User: The target is a DUF1876 domain-containing protein, and the binder is a nanobody.

Target sequence: MSHTVEWKARLHIFEDDEGTTKAHLVLDTGTTALTGHGAAHCHPADANVPEIGDELAAGRAMNDLARKLLQAAERDIEGTGAPRPGTHQAAGWLL

Starting nanobody: EVQLVESGGGLVQAGGSLRLSCVASGITISSDELAWYRQPPGNERDWVATIYGEDTFYADSVKGRFTVSRDNAKNTLYLQMNSLEPEDTATYYCWDYNNRIWGQGTLVTVSS

Folding the sequences together gives this model.
Amino acid sequence: MSHTVEWKARLHIFEDDEGTTKAHLVLDTGTTALTGHGAAHCHPADANVPEIGDELAAGRAMNDLARKLLQAAERDIEGTGAPRPGTHQAAGWLL
Amino acid sequence: EVQLVESGGGLVQAGGSLRLSCVASGITISSDELAWYRQPPGNERDWVATIYGEDTFYADSVKGRFTVSRDNAKNTLYLQMNSLEPEDTATYYCWDYNNRIWGQGTLVTVSS
């Protein structure tokens, strides 16, 4: 029997006066929470286009969160006694 | 035993202040990424603030009013809450991203 779960993700972008953009991504799975962090810097000599800093920081935060989420899955698999995903015999976990 | 224990909650009038504490035992939290979350009555849990190295991050609804900090000697995470509003009423939880553990929660009630 299938069912659906919903996770809440919220991305916050912080821009300072010196051309630095930081992204902080929070994922709440209901039982745990994870973060992703990203940053971008606009060089003083470049045209200030805030959207570029936002896109770069956000993308980097999403990549960071994705990596951490996969690491959490690997840790949880180890907790069940199942073979680790990186052992080539990670039966039962097909992507 | 590894645990996080929140304290400092209670009933406060709007405009008031409280400081929440989250004491860790069985682990050292000095280098961990730590956060405060809150769950208003009848609502989903929301992120409040994060401390990560030298950086702090705040939800828009609390920015300028709340301050997250850490005392490594006491192995304790703090949330200083100023200018409290009725919408800040919630159970507040601390979370350790590195150890993946929640505290039990401490109830904050802000009355008008």
């Amino acid at each position: 029997m299938s069912h659906t779960v919903e996770w809440k993700a919220r991305l916050h972008i912080f821009e300072d006066d010196e051309g630095t953009t930081k992204a902080h991504l929070v994922l709440d799975t209901g039982t745990t929470a994870l973060t992703g962090h990203g940053a971008a810097h606009c060089h003083p000599a470049d045209a200030n286009v805030p959207e570029i800093g936002d896109e770069l920081a956000a993308g980097r935060a999403m990549n960071d969160l994705a990596r951490k989420l996969l690491q959490a899955a690997e840790r949880d698999i180890e907790g069940t006694g199942a073979p680790r995903p990186g052992t080539h015999q990670a039966a039962g976990w097909l992507l | 035993e590894v645990q996080l224990v929140e304290s400092g909650g209670g009933l406060v009038q709007a405009g008031g202040s409280l400081r929440l504490s989250c004491v860790a035992s069985g682990i050292t939290i000095s280098s961990d990424e730590l956060a405060w979350y809150r769950q208003p009555p009848g609502n989903e849990r929301d992120w409040v603030a994060t401390i990560y190295g030298e950086d702090t991050f705040y939800a828009d609804s609390v920015k300028g009013r709340f301050t997250v900090s850490r005392d490594n000697a006491k192995n304790t995470l703090y949330l200083q809450m100023n200018s409290l509003e009725p919408e800040d009423t919630a159970t507040y939880y601390c979370w350790d991203y590195n150890n993946r553990i929640w505290g039990q929660g401490t109830l904050v009630t802000v009355s008008s």

How do they fit together?

Model: All structures here, and every gain, loss or unchanged result, are computed rather than measured. Numbering is sequential along each chain, not an antibody scheme.

The nanobody lies across the target's strands. Its framework pairs Glu44, Arg45 and Asp46 with target Lys8, Asp28 and Arg10, while Tyr37 and Trp47 cover target Val26. CDR2 faces target Phe14, Lys22, His24 and His37, and CDR3 follows target Thr32 to Thr35. Binder Glu33 and Arg100 reach the target's helical Lys68 and Asp76, respectively.

User: What does D55E do in CDR2?

Model: It gives a predicted gain and enters the parent sequence. Both Asp55 and Glu55 form a salt bridge with target Lys22, so the longer side chain may simply reach it more comfortably.

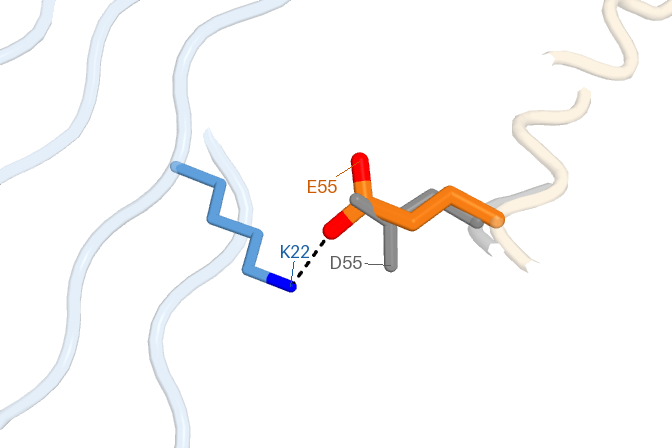
D55E beside target Lys22, with the old side chain gray, the new one orange and target residues blue. Dashes in these pictures mark polar contacts in a single prediction; the text follows the consensus of the predictions, so the two can differ.

User: And Y97E in CDR3?

Model: This ranks higher and is carried forward. Tyr97 lay against target Ala33, Leu34 and Thr35. Glu97 gives up Ala33 but hydrogen-bonds to Thr35's backbone and side chain and forms a salt bridge with target Lys68. These polar contacts apparently outweigh binder Glu33's lost hydrogen bond to Thr35.

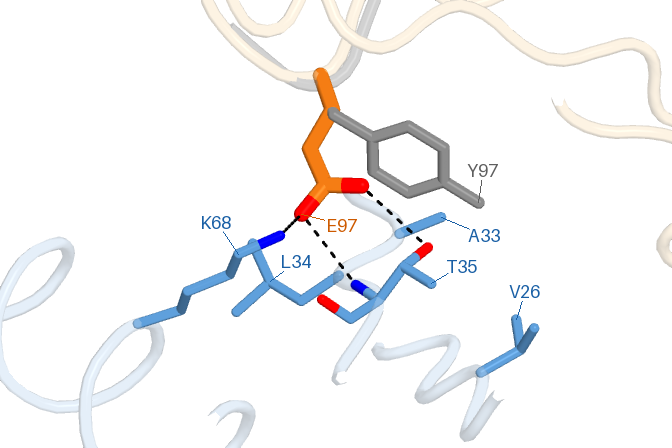
Y97E with target Ala33, Leu34, Thr35 and Lys68.

User: What about E97H?

Model: Computed binding goes down, so Glu97 stays. Histidine touches target Leu34 and Lys68 but lacks the salt bridge and the hydrogen bonds to Thr35, probably explaining the drop.

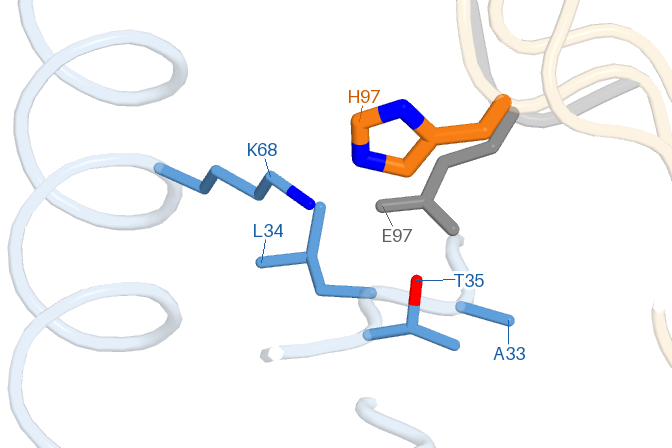
E97H near target Leu34, Thr35 and Lys68.

User: How does E33S in CDR1 fare?

Model: It is predicted to be tolerated, ranking about level, and is not adopted. Glu33 bonded to target His37 and Lys68, whereas serine only grazes Thr35. Those bonds seem dispensable, perhaps because binder Glu97 also pairs with Lys68.

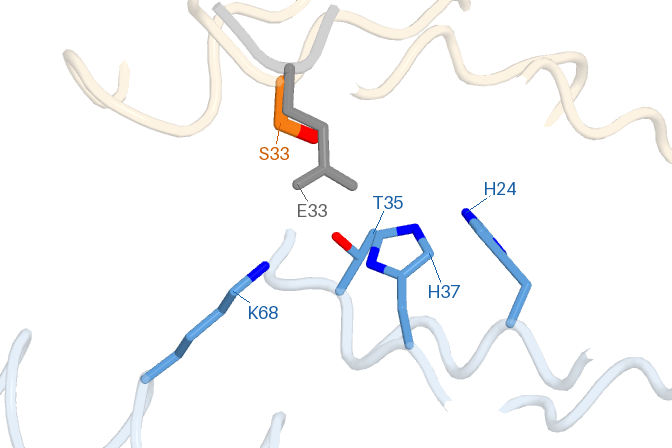
E33S with target Thr35, His37 and Lys68.

User: And Y52E in CDR2?

Model: The ranking hardly moves, and the parent keeps Tyr52. Ring packing against target His37 becomes a hydrogen bond to it, apparently an even trade.

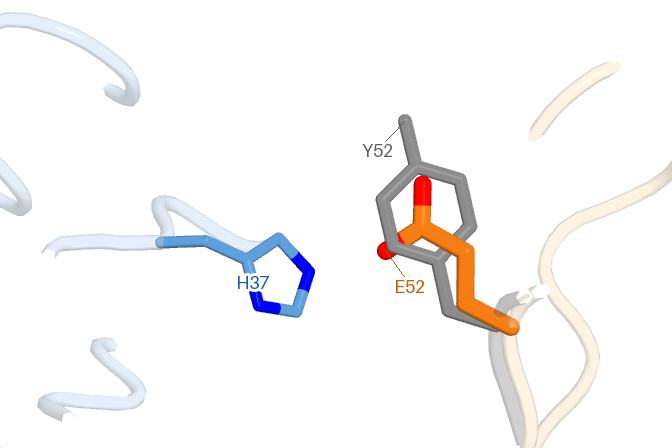
Y52E beside target His37.

User: What happens with E97R?

Model: It brings a large predicted loss. Arginine touches target Leu34 but loses the Thr35 hydrogen bonds and puts a positive charge beside Lys68, likely turning attraction into repulsion.

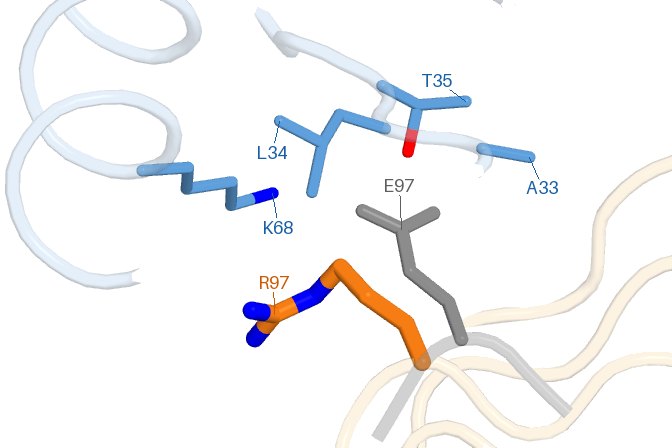
E97R near target Leu34, Thr35 and Lys68.

User: How about Y52S, E97D and R100F together?

Model: This variant underperforms badly in silico. Ser52 lets go of target His37. Asp97 keeps the bonds to target Thr35 and Lys68 but leaves Leu34. Phe100 rests on target Leu34, Ala72 and Arg75, giving up arginine's salt bridge to Asp76. No single mutation can be blamed from this variant.

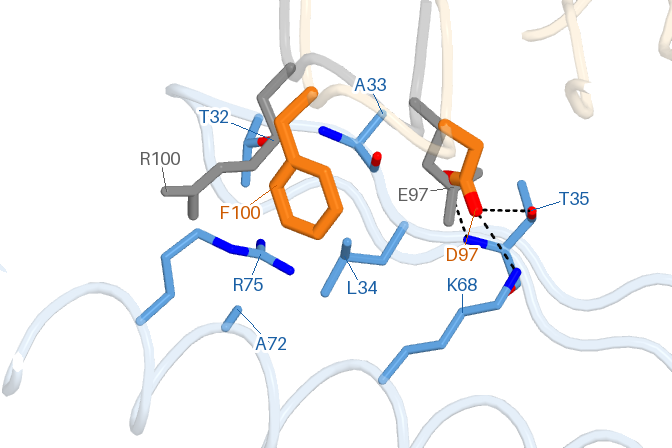
E97D and R100F with target Leu34, Thr35, Lys68, Ala72 and Arg75.

User: What does F57H do in CDR2?

Model: It ranks far lower. Phe57 spanned target Phe14, Lys22, His24 and His37, while histidine reaches only Phe14 and His24. A smaller, more polar ring probably covers this patch less well.

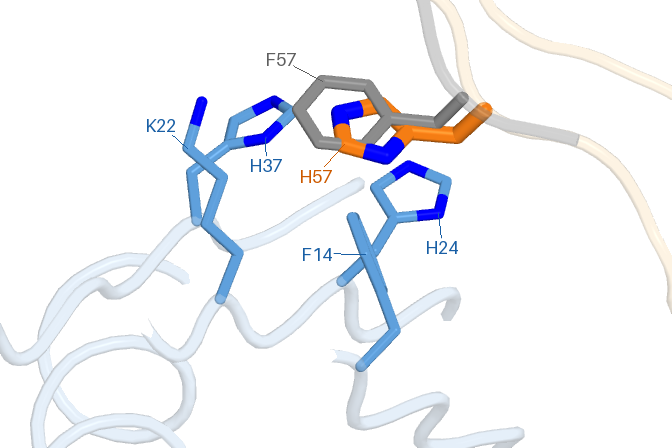
F57H with target Phe14, Lys22, His24 and His37.

User: And E97D alone?

Model: Computed binding falls sharply. Aspartate still meets target Leu34 and Lys68 but loses the Thr35 hydrogen bonds. It kept those in the triple variant while missing Leu34, suggesting it is too short to satisfy all these partners at once.

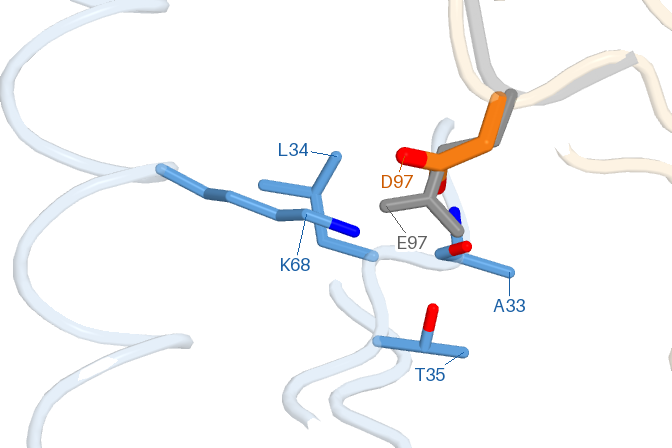
E97D near target Leu34, Thr35 and Lys68.

User: What about T50Y, F57M and Y58H, all in CDR2?

Model: The combination outperforms the parent in silico and replaces it. Thr50 hydrogen-bonded to target His24, whereas Tyr50 lies against both His24 and His37. Met57 retains target Phe14, Lys22 and His24 but not His37, and position 58 only brushes Phe14 either way. Binder Trp47 gains a hydrogen bond to His24 and Asp46 a salt bridge to target Arg10, while binder Glu33 and Tyr52 leave His37. The credit belongs to the set.

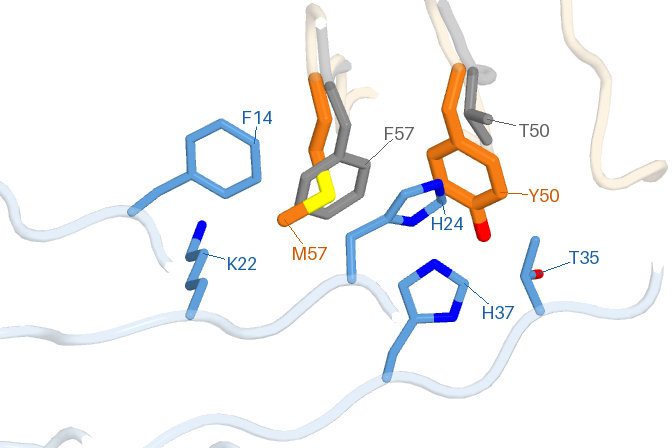
T50Y and F57M with target Phe14, Lys22, His24 and His37.

User: How does E97S compare?

Model: It is predicted to be very damaging. No reliable pose emerges, so its contacts are unknown, though a short, neutral serine is unlikely to replace glutamate's link between target Thr35 and Lys68.

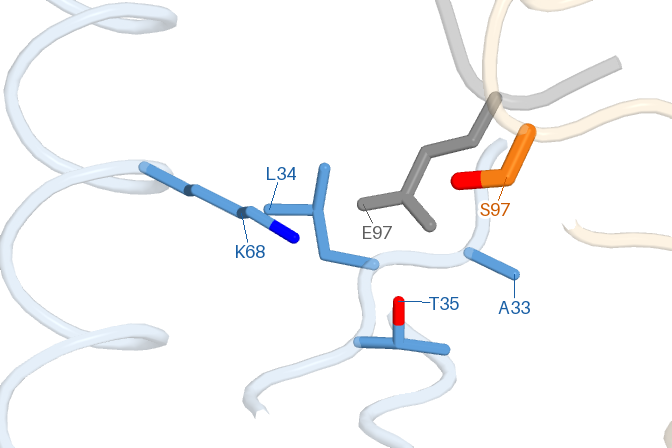
E97S near target Thr35 and Lys68.

User: And Y50F with W95F and E97R?

Model: They rank much lower, with the binder's placement uncertain. Position 50 loses its hydroxyl, and Phe95 lacks the ring NH that Trp95 can offer the backbone of target Ala33. Arg97 already fared poorly alone, but the contributions cannot be separated.

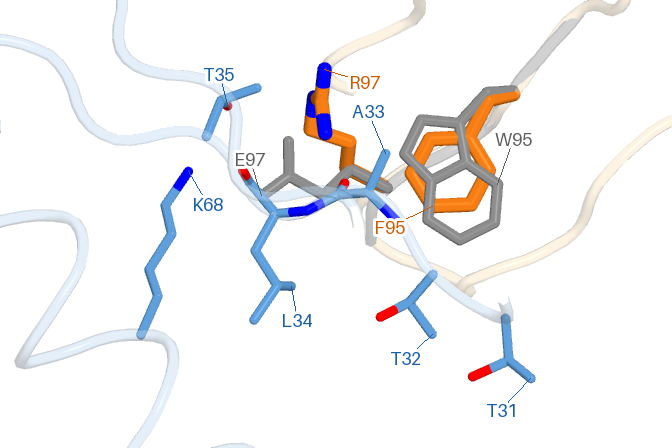
W95F and E97R laid onto the parent's pose, with target Thr32, Ala33, Thr35 and Lys68.

User: What does E97Y, restoring the starting residue, do?

Model: The predicted loss is large. Tyrosine again lies along target Ala33, Leu34 and Thr35, without glutamate's hydrogen bonds or salt bridge. Packing seems a poor substitute, as the earlier comparison suggested.

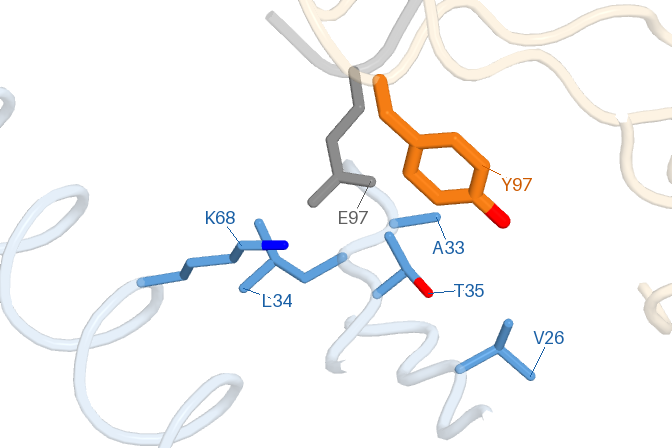
E97Y with target Ala33, Leu34, Thr35 and Lys68.

User: How about Y50L, E55P and E97V?

Model: Computed binding drops steeply, and the model cannot settle on a pose. The mutations remove the ring against target His24 and His37 and the acids paired with target Lys22 and Lys68. Any of these could contribute.

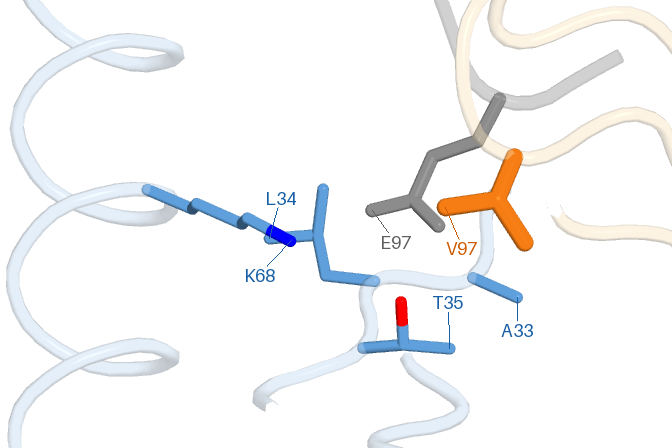
E97V near target Leu34, Thr35 and Lys68.

User: And E97F?

Model: It falls far below the parent in the ranking. Phenylalanine covers target Ala33, Leu34 and Thr35, but its side chain cannot replace glutamate's polar bonds. Binder Arg45 also loses its salt bridge with target Asp28.

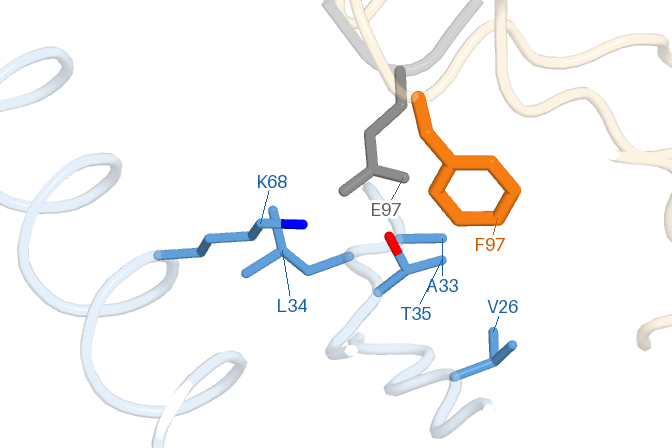
E97F with target Ala33, Leu34, Thr35 and Lys68.

User: What happens with E55Y?

Model: This mutation is predicted to be highly damaging. The salt bridge with target Lys22 disappears, and tyrosine merely skims target His37 and Trp93. The charge pair appears to matter.

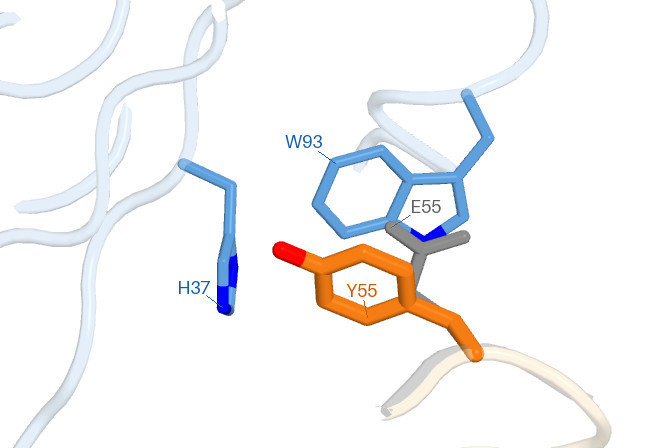
E55Y with target His37 and Trp93, the parent laid onto the variant's pose.

User: And Y50F alone?

Model: It underperforms by a wide margin in silico. Phenylalanine contacts target His24 and His37 just as tyrosine did, so its own contacts do not explain this. Binder Trp47 loses its hydrogen bond to His24 and Met57 its contact with target Lys22, hinting that the hydroxyl helps position its surroundings.

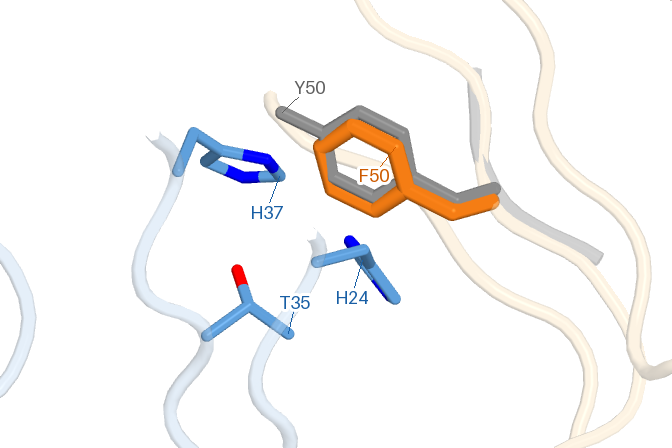
Y50F with target His24, Thr35 and His37.

User: Which design comes out best overall?

Model: The one carrying T50Y, D55E, F57M, Y58H and Y97E. It ranks far above the start, with a confidently predicted interface.

Final nanobody: EVQLVESGGGLVQAGGSLRLSCVASGITISSDELAWYRQPPGNERDWVAYIYGEETMHADSVKGRFTVSRDNAKNTLYLQMNSLEPEDTATYYCWDENNRIWGQGTLVTVSS

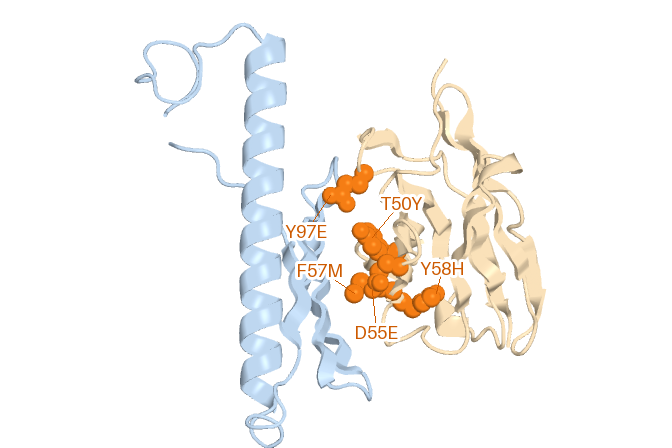
The final complex, target pale blue and binder pale orange, with side chains that differ from the start as orange spheres.

User: What does this target want from a binder?

Model: The predictions favor glutamate at binder position 97, with the length and charge to join target Thr35 and Lys68 while touching Leu34. Shorter, aromatic and positive replacements all rank lower. They also favor an acid at 55 for target Lys22, preferably glutamate, and tyrosine over phenylalanine at 50, against target His24 and His37. At 57, a sizeable hydrophobic side chain suits target Phe14, Lys22 and His24, and histidine is best avoided. Binder positions 33 and 52 each tolerate the single mutation tried alone.

The binder's Tyr37, Trp47, Trp95 and Trp102 supply further packing, and its Glu44, Arg45, Asp46 and Arg100 supply salt bridges. None is tested alone, so their value is inferred from the modelled contacts.